User: The target is the acyl-CoA thioesterase YbgC from Haemophilus influenzae: MLDNGFSFPVRVYYEDTDAGGVVYHARYLHFFERARTEYLRTLNFTQQTLLEEQQLAFVVKTLAIDYCVAAKLDDLLMVETEVSEVKGATILFEQRLMRNTLMLSKATVKVACVDLGKMKPVAFPKEVKAAFHHLK

The starting design is an 89-residue minibinder: GATVRIVDQEVKNGFSMLLLEVKKKDKTTLILQSFPEENVTVEKSGDNVLTIYDKDGNELFRIEIPSEEDDPAAIMKNIMDQFEEWLSQ

Computed backbone of the complex, before any changes:
């Protein structure tokens, strides 16, 4: 069992939905990404600082989203985020979009650390890996 | 079986970002995959194979949607494993 992970609230706004109030499938990518960004922030990592100071970016290598139940206008949702695997150059996130106890969608996201000067995968900084290490 | 189609392709920060839709029975899964090549070409063969080429026509990667797998989560994992295998080269 991974640690409790990280929870991030999302309110569905009009801009997220079609004329019938149903959230666009592509919008789920943004909900999950924002949650990952905020999770890293709670661990004292910001993507702008990594970029500016180390020329590093965290890039989604592969993402898969499974849709179970449609999210709708005015829903108050929680994005639950866990780290399921930490390797030298990649971190695997498991994410769920929840309305109370009902899972609306889930995502598996492989994130790579990339040296933007070389455009190649590199190891995550030790501090980042250490922050997730105890989750095993 | 399963069918795949390309929903969107964009270039961002030197990466090509492919958004794929995989349909099997009543289930739909979206997969986003990035490649460290800005000028890729994608070719579909039949319903379940995509081949990605670089700007010079060299094959970068080939995605084959498993025809025998009915579980969406297992299909998703298979596709991610194929990408993981490519990444480790």
């Amino acid at each position: 069992m991974l640690d409790n992970g990280f929870s991030f609230p999302v309110r569905v706004y009009y801009e997220d939905t079609d004329a019938g109030g149903v959230v666009y499938h592509a919008r789920y990518l943004h909900f999950f990404e924002r949650a990952r960004t905020e999770y890293l922030r709670t661990l004292n990592f910001t993507q702008q600082t990594l970029l500016e100071e180390q020329q590093l970016a965290f890039v989604v290598k592969t993402l898969a989203i499974d849709y179970c139940v449609a999210a709708k206008l005015d829903d108050l949702l929680m994005v639950e985020t866990e780290v399921s695997e930490v390797k030298g150059a990649t971190i695997l996130f498991e994410q769920r979009l929840m309305r109370n106890t009902l899972m609306l969608s889930k995502a598996t996201v492989k994130v790579a650390c990339v040296d933007l000067g070389k455009m190649k995968p590199v190891a995550f900084p030790k501090e980042v890996k250490a922050a997730f290490h105890h989750l095993k | 079986g399963a069918t795949v189609r390309i929903v969107d392709q964009e270039v961002k920060n030197g990466f090509s970002m492919l958004l794929l839709e995989v349909k099997k029975k009543d289930k739909t899964t979206l997969i986003l995959q990035s490649f460290p090549e800005e000028n890729v070409t994608v070719e579909k063969s039949g319903d379940n194979v995509l081949t990605i080429y670089d700007k010079d026509g060299n094959e970068l990667f080939r995605i084959e949607i498993p025809s025998e797998e009915d579980d969406p989560a297992a299909i998703m994992k298979n596709i991610m494993d194929q990408f993981e295998e490519w990444l480790s080269q």

Where do they meet?

Reply: The binder's third strand pairs with a target strand through backbone hydrogen bonds to Lys61, Leu63 and Ile65. The binder's helix rests against that stretch, and its Phe15 lies against target Val114 and Met119. All structures and binding effects here are a model's plausible estimates, not measurements.

User: What happens to affinity when Thr29→Glu, Leu30→Ala and Lys44→Leu are introduced into the binder?

Reply: Predicted affinity rises sharply, and this candidate becomes the incumbent, the design that later changes build on. On the third strand, Ala30 keeps the backbone bond to target Ile65 and contact with Tyr67 but leaves His25. Binder Glu21 now hydrogen-bonds to that histidine, and binder Leu19 meets target Ala26, suggesting that the smaller residue makes room. Glu29 sits near the like charge of target Asp66, while Leu44 is off the interface. No single change can take the credit.

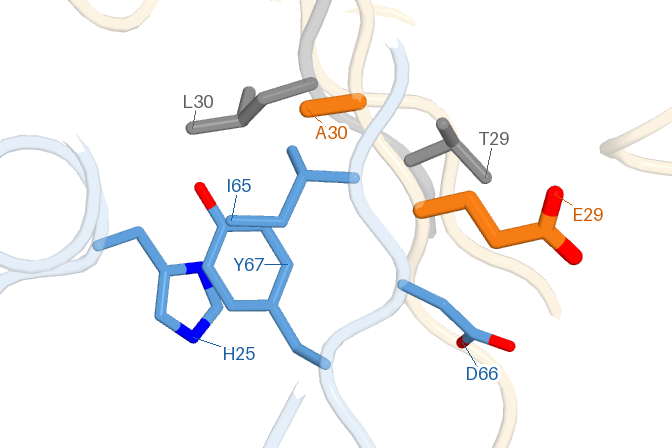
Binder Leu30→Ala and Thr29→Glu, with old side chains in gray, new ones in orange, and target His25, Ile65, Asp66 and Tyr67 in blue. In every panel, a dashed line is a polar contact in that particular model; some don't hold up in repeat predictions, and the text doesn't count them.

User: Do Met17→Glu, Gln33→Met and Pro36→Phe make it a weaker binder?

Reply: Yes, it is predicted to be much weaker. Phe36, in a loop, reaches target Lys61 and Pro121, but binder Lys12 loses its salt bridge to target Glu33. Met33 only grazes target Lys61, and Glu17 brings a charge near the target's hydrophobic Val60, which may be costly.

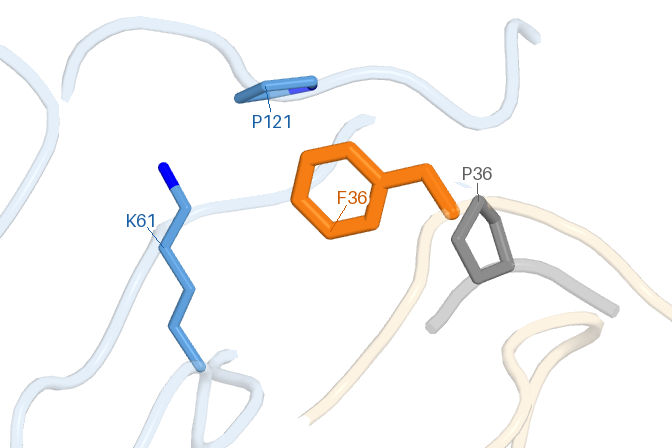
Binder Pro36→Phe with target Lys61 and Pro121.

User: Classify Ala30→Gly as affinity-enhancing, affinity-reducing or neutral.

Reply: Affinity-enhancing in the model, so this is the new incumbent. Glycine gives up packing against target Tyr67 but retains the backbone bond to Ile65. Having no side chain here may let the paired strands settle more comfortably, though the contacts alone don't explain the gain.

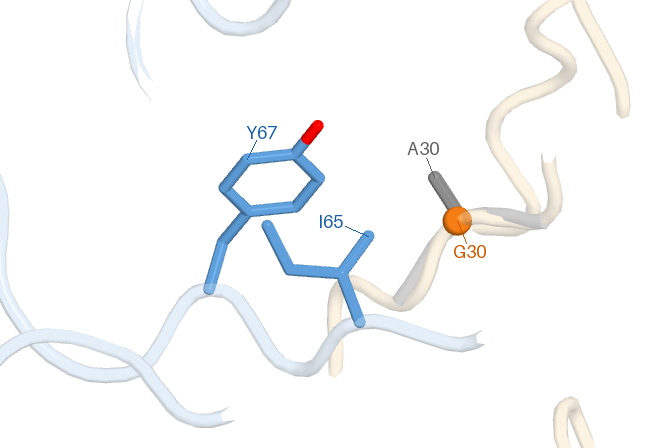
Binder Ala30→Gly with target Ile65 and Tyr67.

User: Is the binder worse than the incumbent after Leu19→Ala?

Reply: Yes, it is expected to bind worse. From the second strand, Leu19 covers Ala26 and Leu29 on the target's helix, whereas alanine scarcely reaches Leu29. Binder Leu32 also loses contact with that leucine, so the change probably loosens a shared hydrophobic cluster.

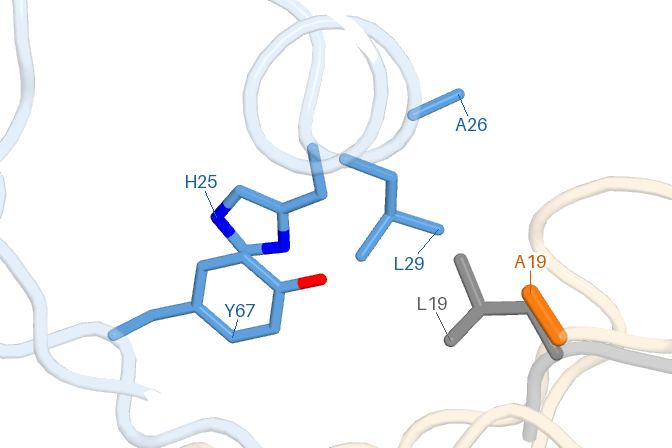
Binder Leu19→Ala with target His25, Ala26, Leu29 and Tyr67.

User: Consider Ala2→Ser. Does it raise, lower or preserve binding?

Reply: It preserves predicted binding, and the incumbent stays. Neither residue at this loop position makes lasting contact with the target, so the added hydroxyl presumably has little to influence.

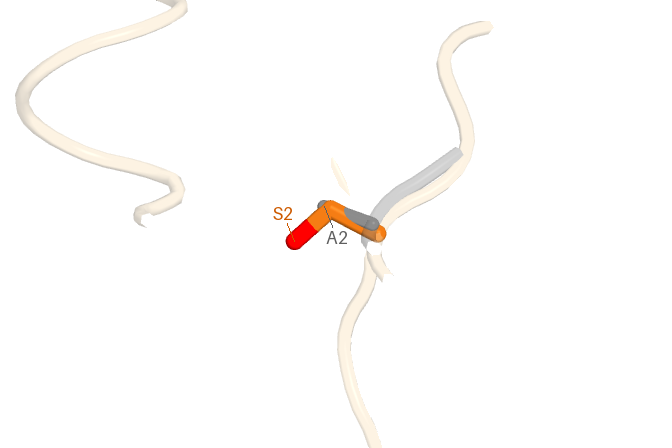
Binder Ala2→Ser, with no target residue near enough to draw.

User: Would swapping the incumbent for the Met80→Arg candidate improve our hit?

Reply: No, the model makes it a lateral move. Met80, on the binder's helix, rests against target Thr62, while arginine finds no stable partner. That contact appears dispensable.

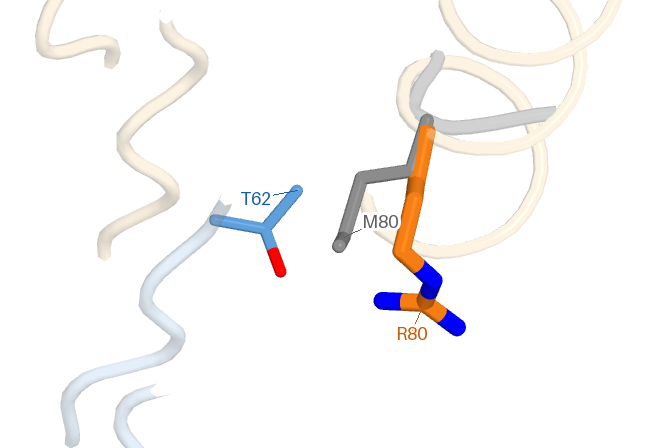
Binder Met80→Arg with target Thr62.

User: What happens to affinity with Thr28→His, Gln33→Ala and Ser34→Gln?

Reply: Predicted affinity falls steeply, and the model cannot place the binder reliably. In the incumbent, Thr28 and Ser34 fasten the ends of the paired stretch through backbone bonds to target Tyr67 and Lys61, while Gln33 makes only glancing contact. Larger side chains at both ends might disrupt the pairing, but the effects can't be separated.

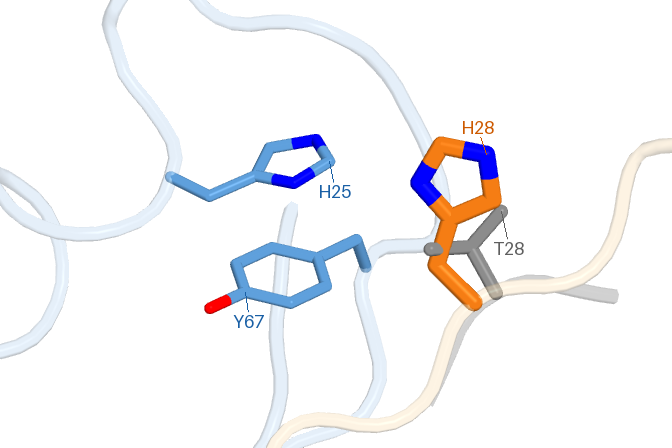
Binder Thr28→His with target His25 and Tyr67.

User: Do Asn13→Asp, Phe15→Ile and Glu29→Thr weaken the binder?

Reply: Yes, computed binding is weaker. Asp13 still lies against target Leu116, and Ile15 keeps target Met119 but trades Val114 for Val59. Thr29 removes the like charge beside target Asp66, yet binder Lys12 loses its salt bridge. Losing that bridge and the aromatic ring may outweigh any relief.

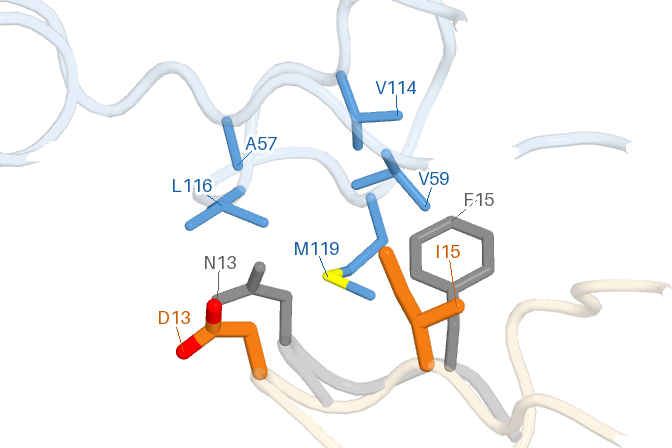
Binder Phe15→Ile and Asn13→Asp with target Val59, Val114, Leu116 and Met119.

User: How would you classify Glu10→Thr: enhancing, reducing or neutral?

Reply: Neutral for predicted affinity, so it isn't kept. Glu10, on the first strand, only brushes target His30, and threonine has no steady partner. There seems to be little to lose here.

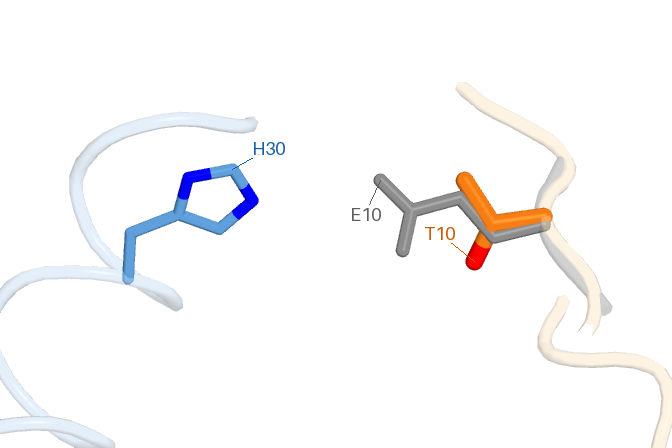
Binder Glu10→Thr with target His30.

User: Does the binder do worse than the incumbent after Glu21→Trp?

Reply: Yes, it is predicted to bind far worse. Glu21, on the second strand, hydrogen-bonds to target His25, whereas tryptophan simply leans on it. Binder Leu32 also loses its packing with target Leu29 and Leu63, so the bulky ring may both remove a polar link and disturb the nearby core.

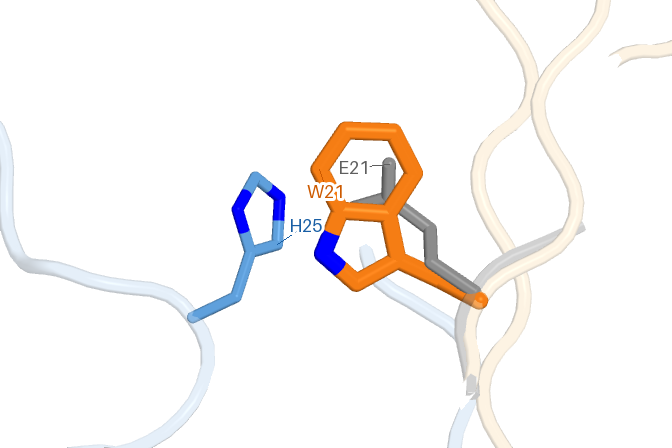
Binder Glu21→Trp with target His25.

User: Consider Lys12→Arg, Gly30→Ile and Leu32→Met. Do they raise, lower or preserve binding?

Reply: They greatly lower modelled binding. Arg12 maintains the salt bridge to target Glu33, and Ile30 adds contact with target Tyr67. However, Met32 misses target Leu29, and binder Asp8 and Leu19 both come off target Ala26. Renewed bulk at position 30 could be lifting the sheet from the target's helix, though this candidate doesn't isolate that effect.

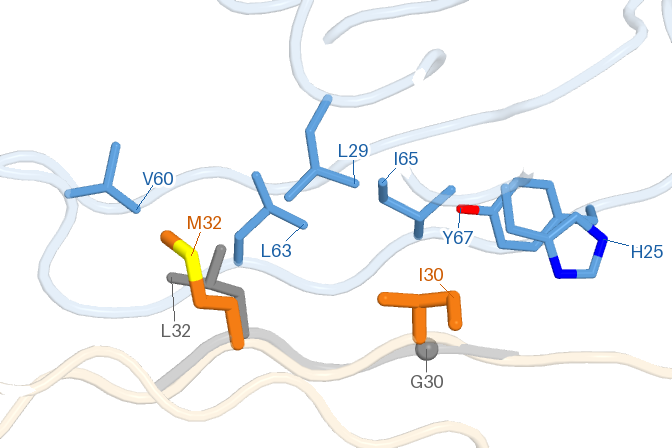
Binder Leu32→Met and Gly30→Ile with target Leu29, Val60, Leu63, Ile65 and Tyr67.

User: Would replacing the incumbent with the Leu32→Trp candidate be an improvement?

Reply: No, it is a large predicted setback, with no dependable bound arrangement. Binder Leu32 nestles among target Leu29, Val60 and Leu63 while bonding to the Leu63 backbone. Tryptophan is hydrophobic too, but is probably too big to fit while the strands stay paired.

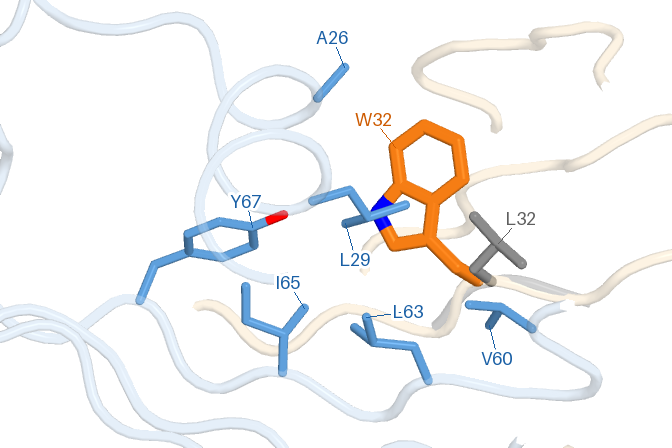
Binder Leu32→Trp with target residues including Leu29, Val60 and Leu63.

User: What does Glu29→Lys do to affinity?

Reply: Predicted affinity rises, making this the incumbent. Glutamate puts a negative charge next to target Asp66, whereas lysine forms a salt bridge with it. Turning repulsion into attraction is the likely reason for the gain.

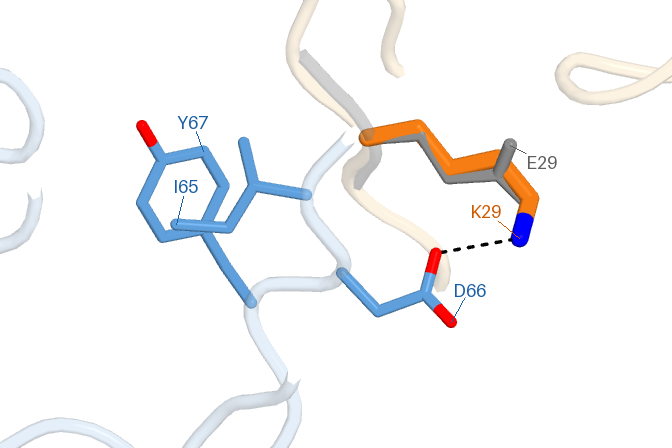
Binder Glu29→Lys with target Ile65, Asp66 and Tyr67.

User: Is the binder weaker with Met17→Gly, Lys29→Thr and Gly30→Leu?

Reply: Yes, far weaker by prediction, and its placement is too uncertain to read new contacts. The changes remove the charge that pairs with target Asp66, restore bulk at binder position 30, and strip away a side chain near target Val60. Glycine at position 17 could also destabilize the second strand. Any of these might contribute.

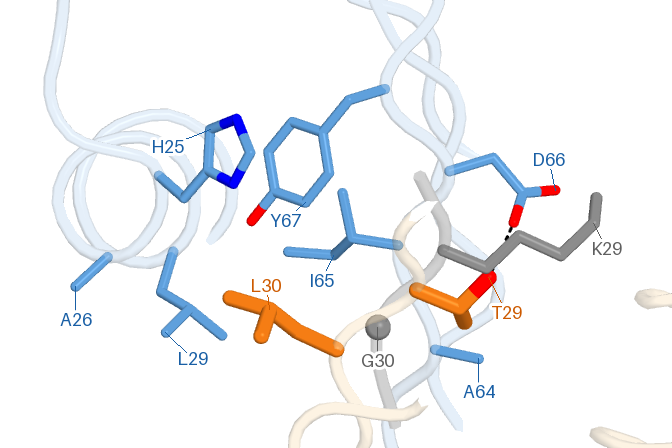
Binder Gly30→Leu and Lys29→Thr with target residues including His25, Ile65, Asp66 and Tyr67.

User: Classify the candidate carrying Lys12→Glu, Asn13→Asp and Gln33→Ile.

Reply: It is computed to be affinity-reducing. Reversing the charge at binder position 12 breaks the salt bridge to target Glu33. Asp13 only skims target Leu116, and Ile33 loses glutamine's hydrogen bond to the target's Lys61 backbone. New contacts elsewhere, including a hydrogen bond from binder Glu10 to target His30, apparently don't compensate.

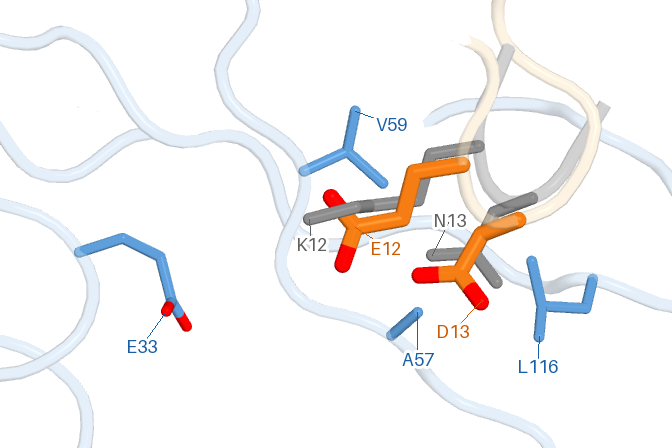
Binder Asn13→Asp and Lys12→Glu with target Glu33, Ala57, Val59 and Leu116.

User: Which design comes out best?

Reply: The incumbent, which differs from the start by Thr29→Lys, Leu30→Gly and Lys44→Leu: GATVRIVDQEVKNGFSMLLLEVKKKDKTKGILQSFPEENVTVELSGDNVLTIYDKDGNELFRIEIPSEEDDPAAIMKNIMDQFEEWLSQ

It is predicted to bind far better than the starting design, and its interface is modelled with confidence.

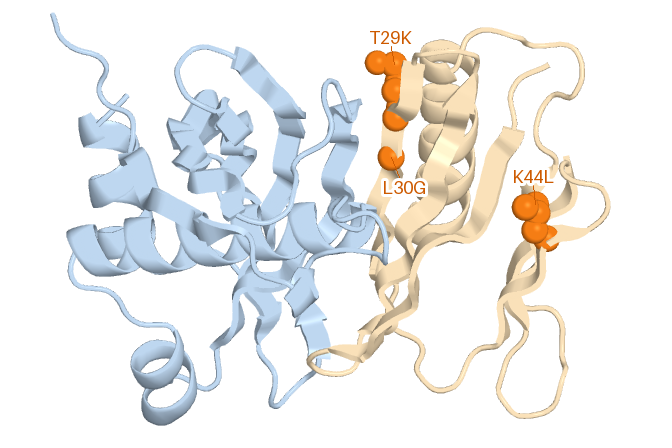
The whole final complex, with the target in pale blue, the binder in pale orange and side chains that differ from the start as orange spheres.

User: What does this target want from a binder?

Reply: The predictions favor a strand paired along target Lys61 to Tyr67, with binder Thr28 and Ser34 at its ends. Within it, they favor lysine at position 29 facing target Asp66, glycine at 30, and leucine at 32 for the hydrophobic pocket. On the neighboring strand, binder Leu19 supplies hydrophobic reach to the target's helix, and Glu21 offers a hydrogen bond to target His25.

They also lean toward keeping binder Lys12 opposite target Glu33, and binder Phe15 against target Val59, Val114 and Met119, although that evidence comes only from combined changes. Binder positions 2, 10 and 80 tolerate the changes tried. What the predictions disfavor is tryptophan at 21 or 32, a shortened side chain at 19, negative charge at 29 and, probably, bulk at 30.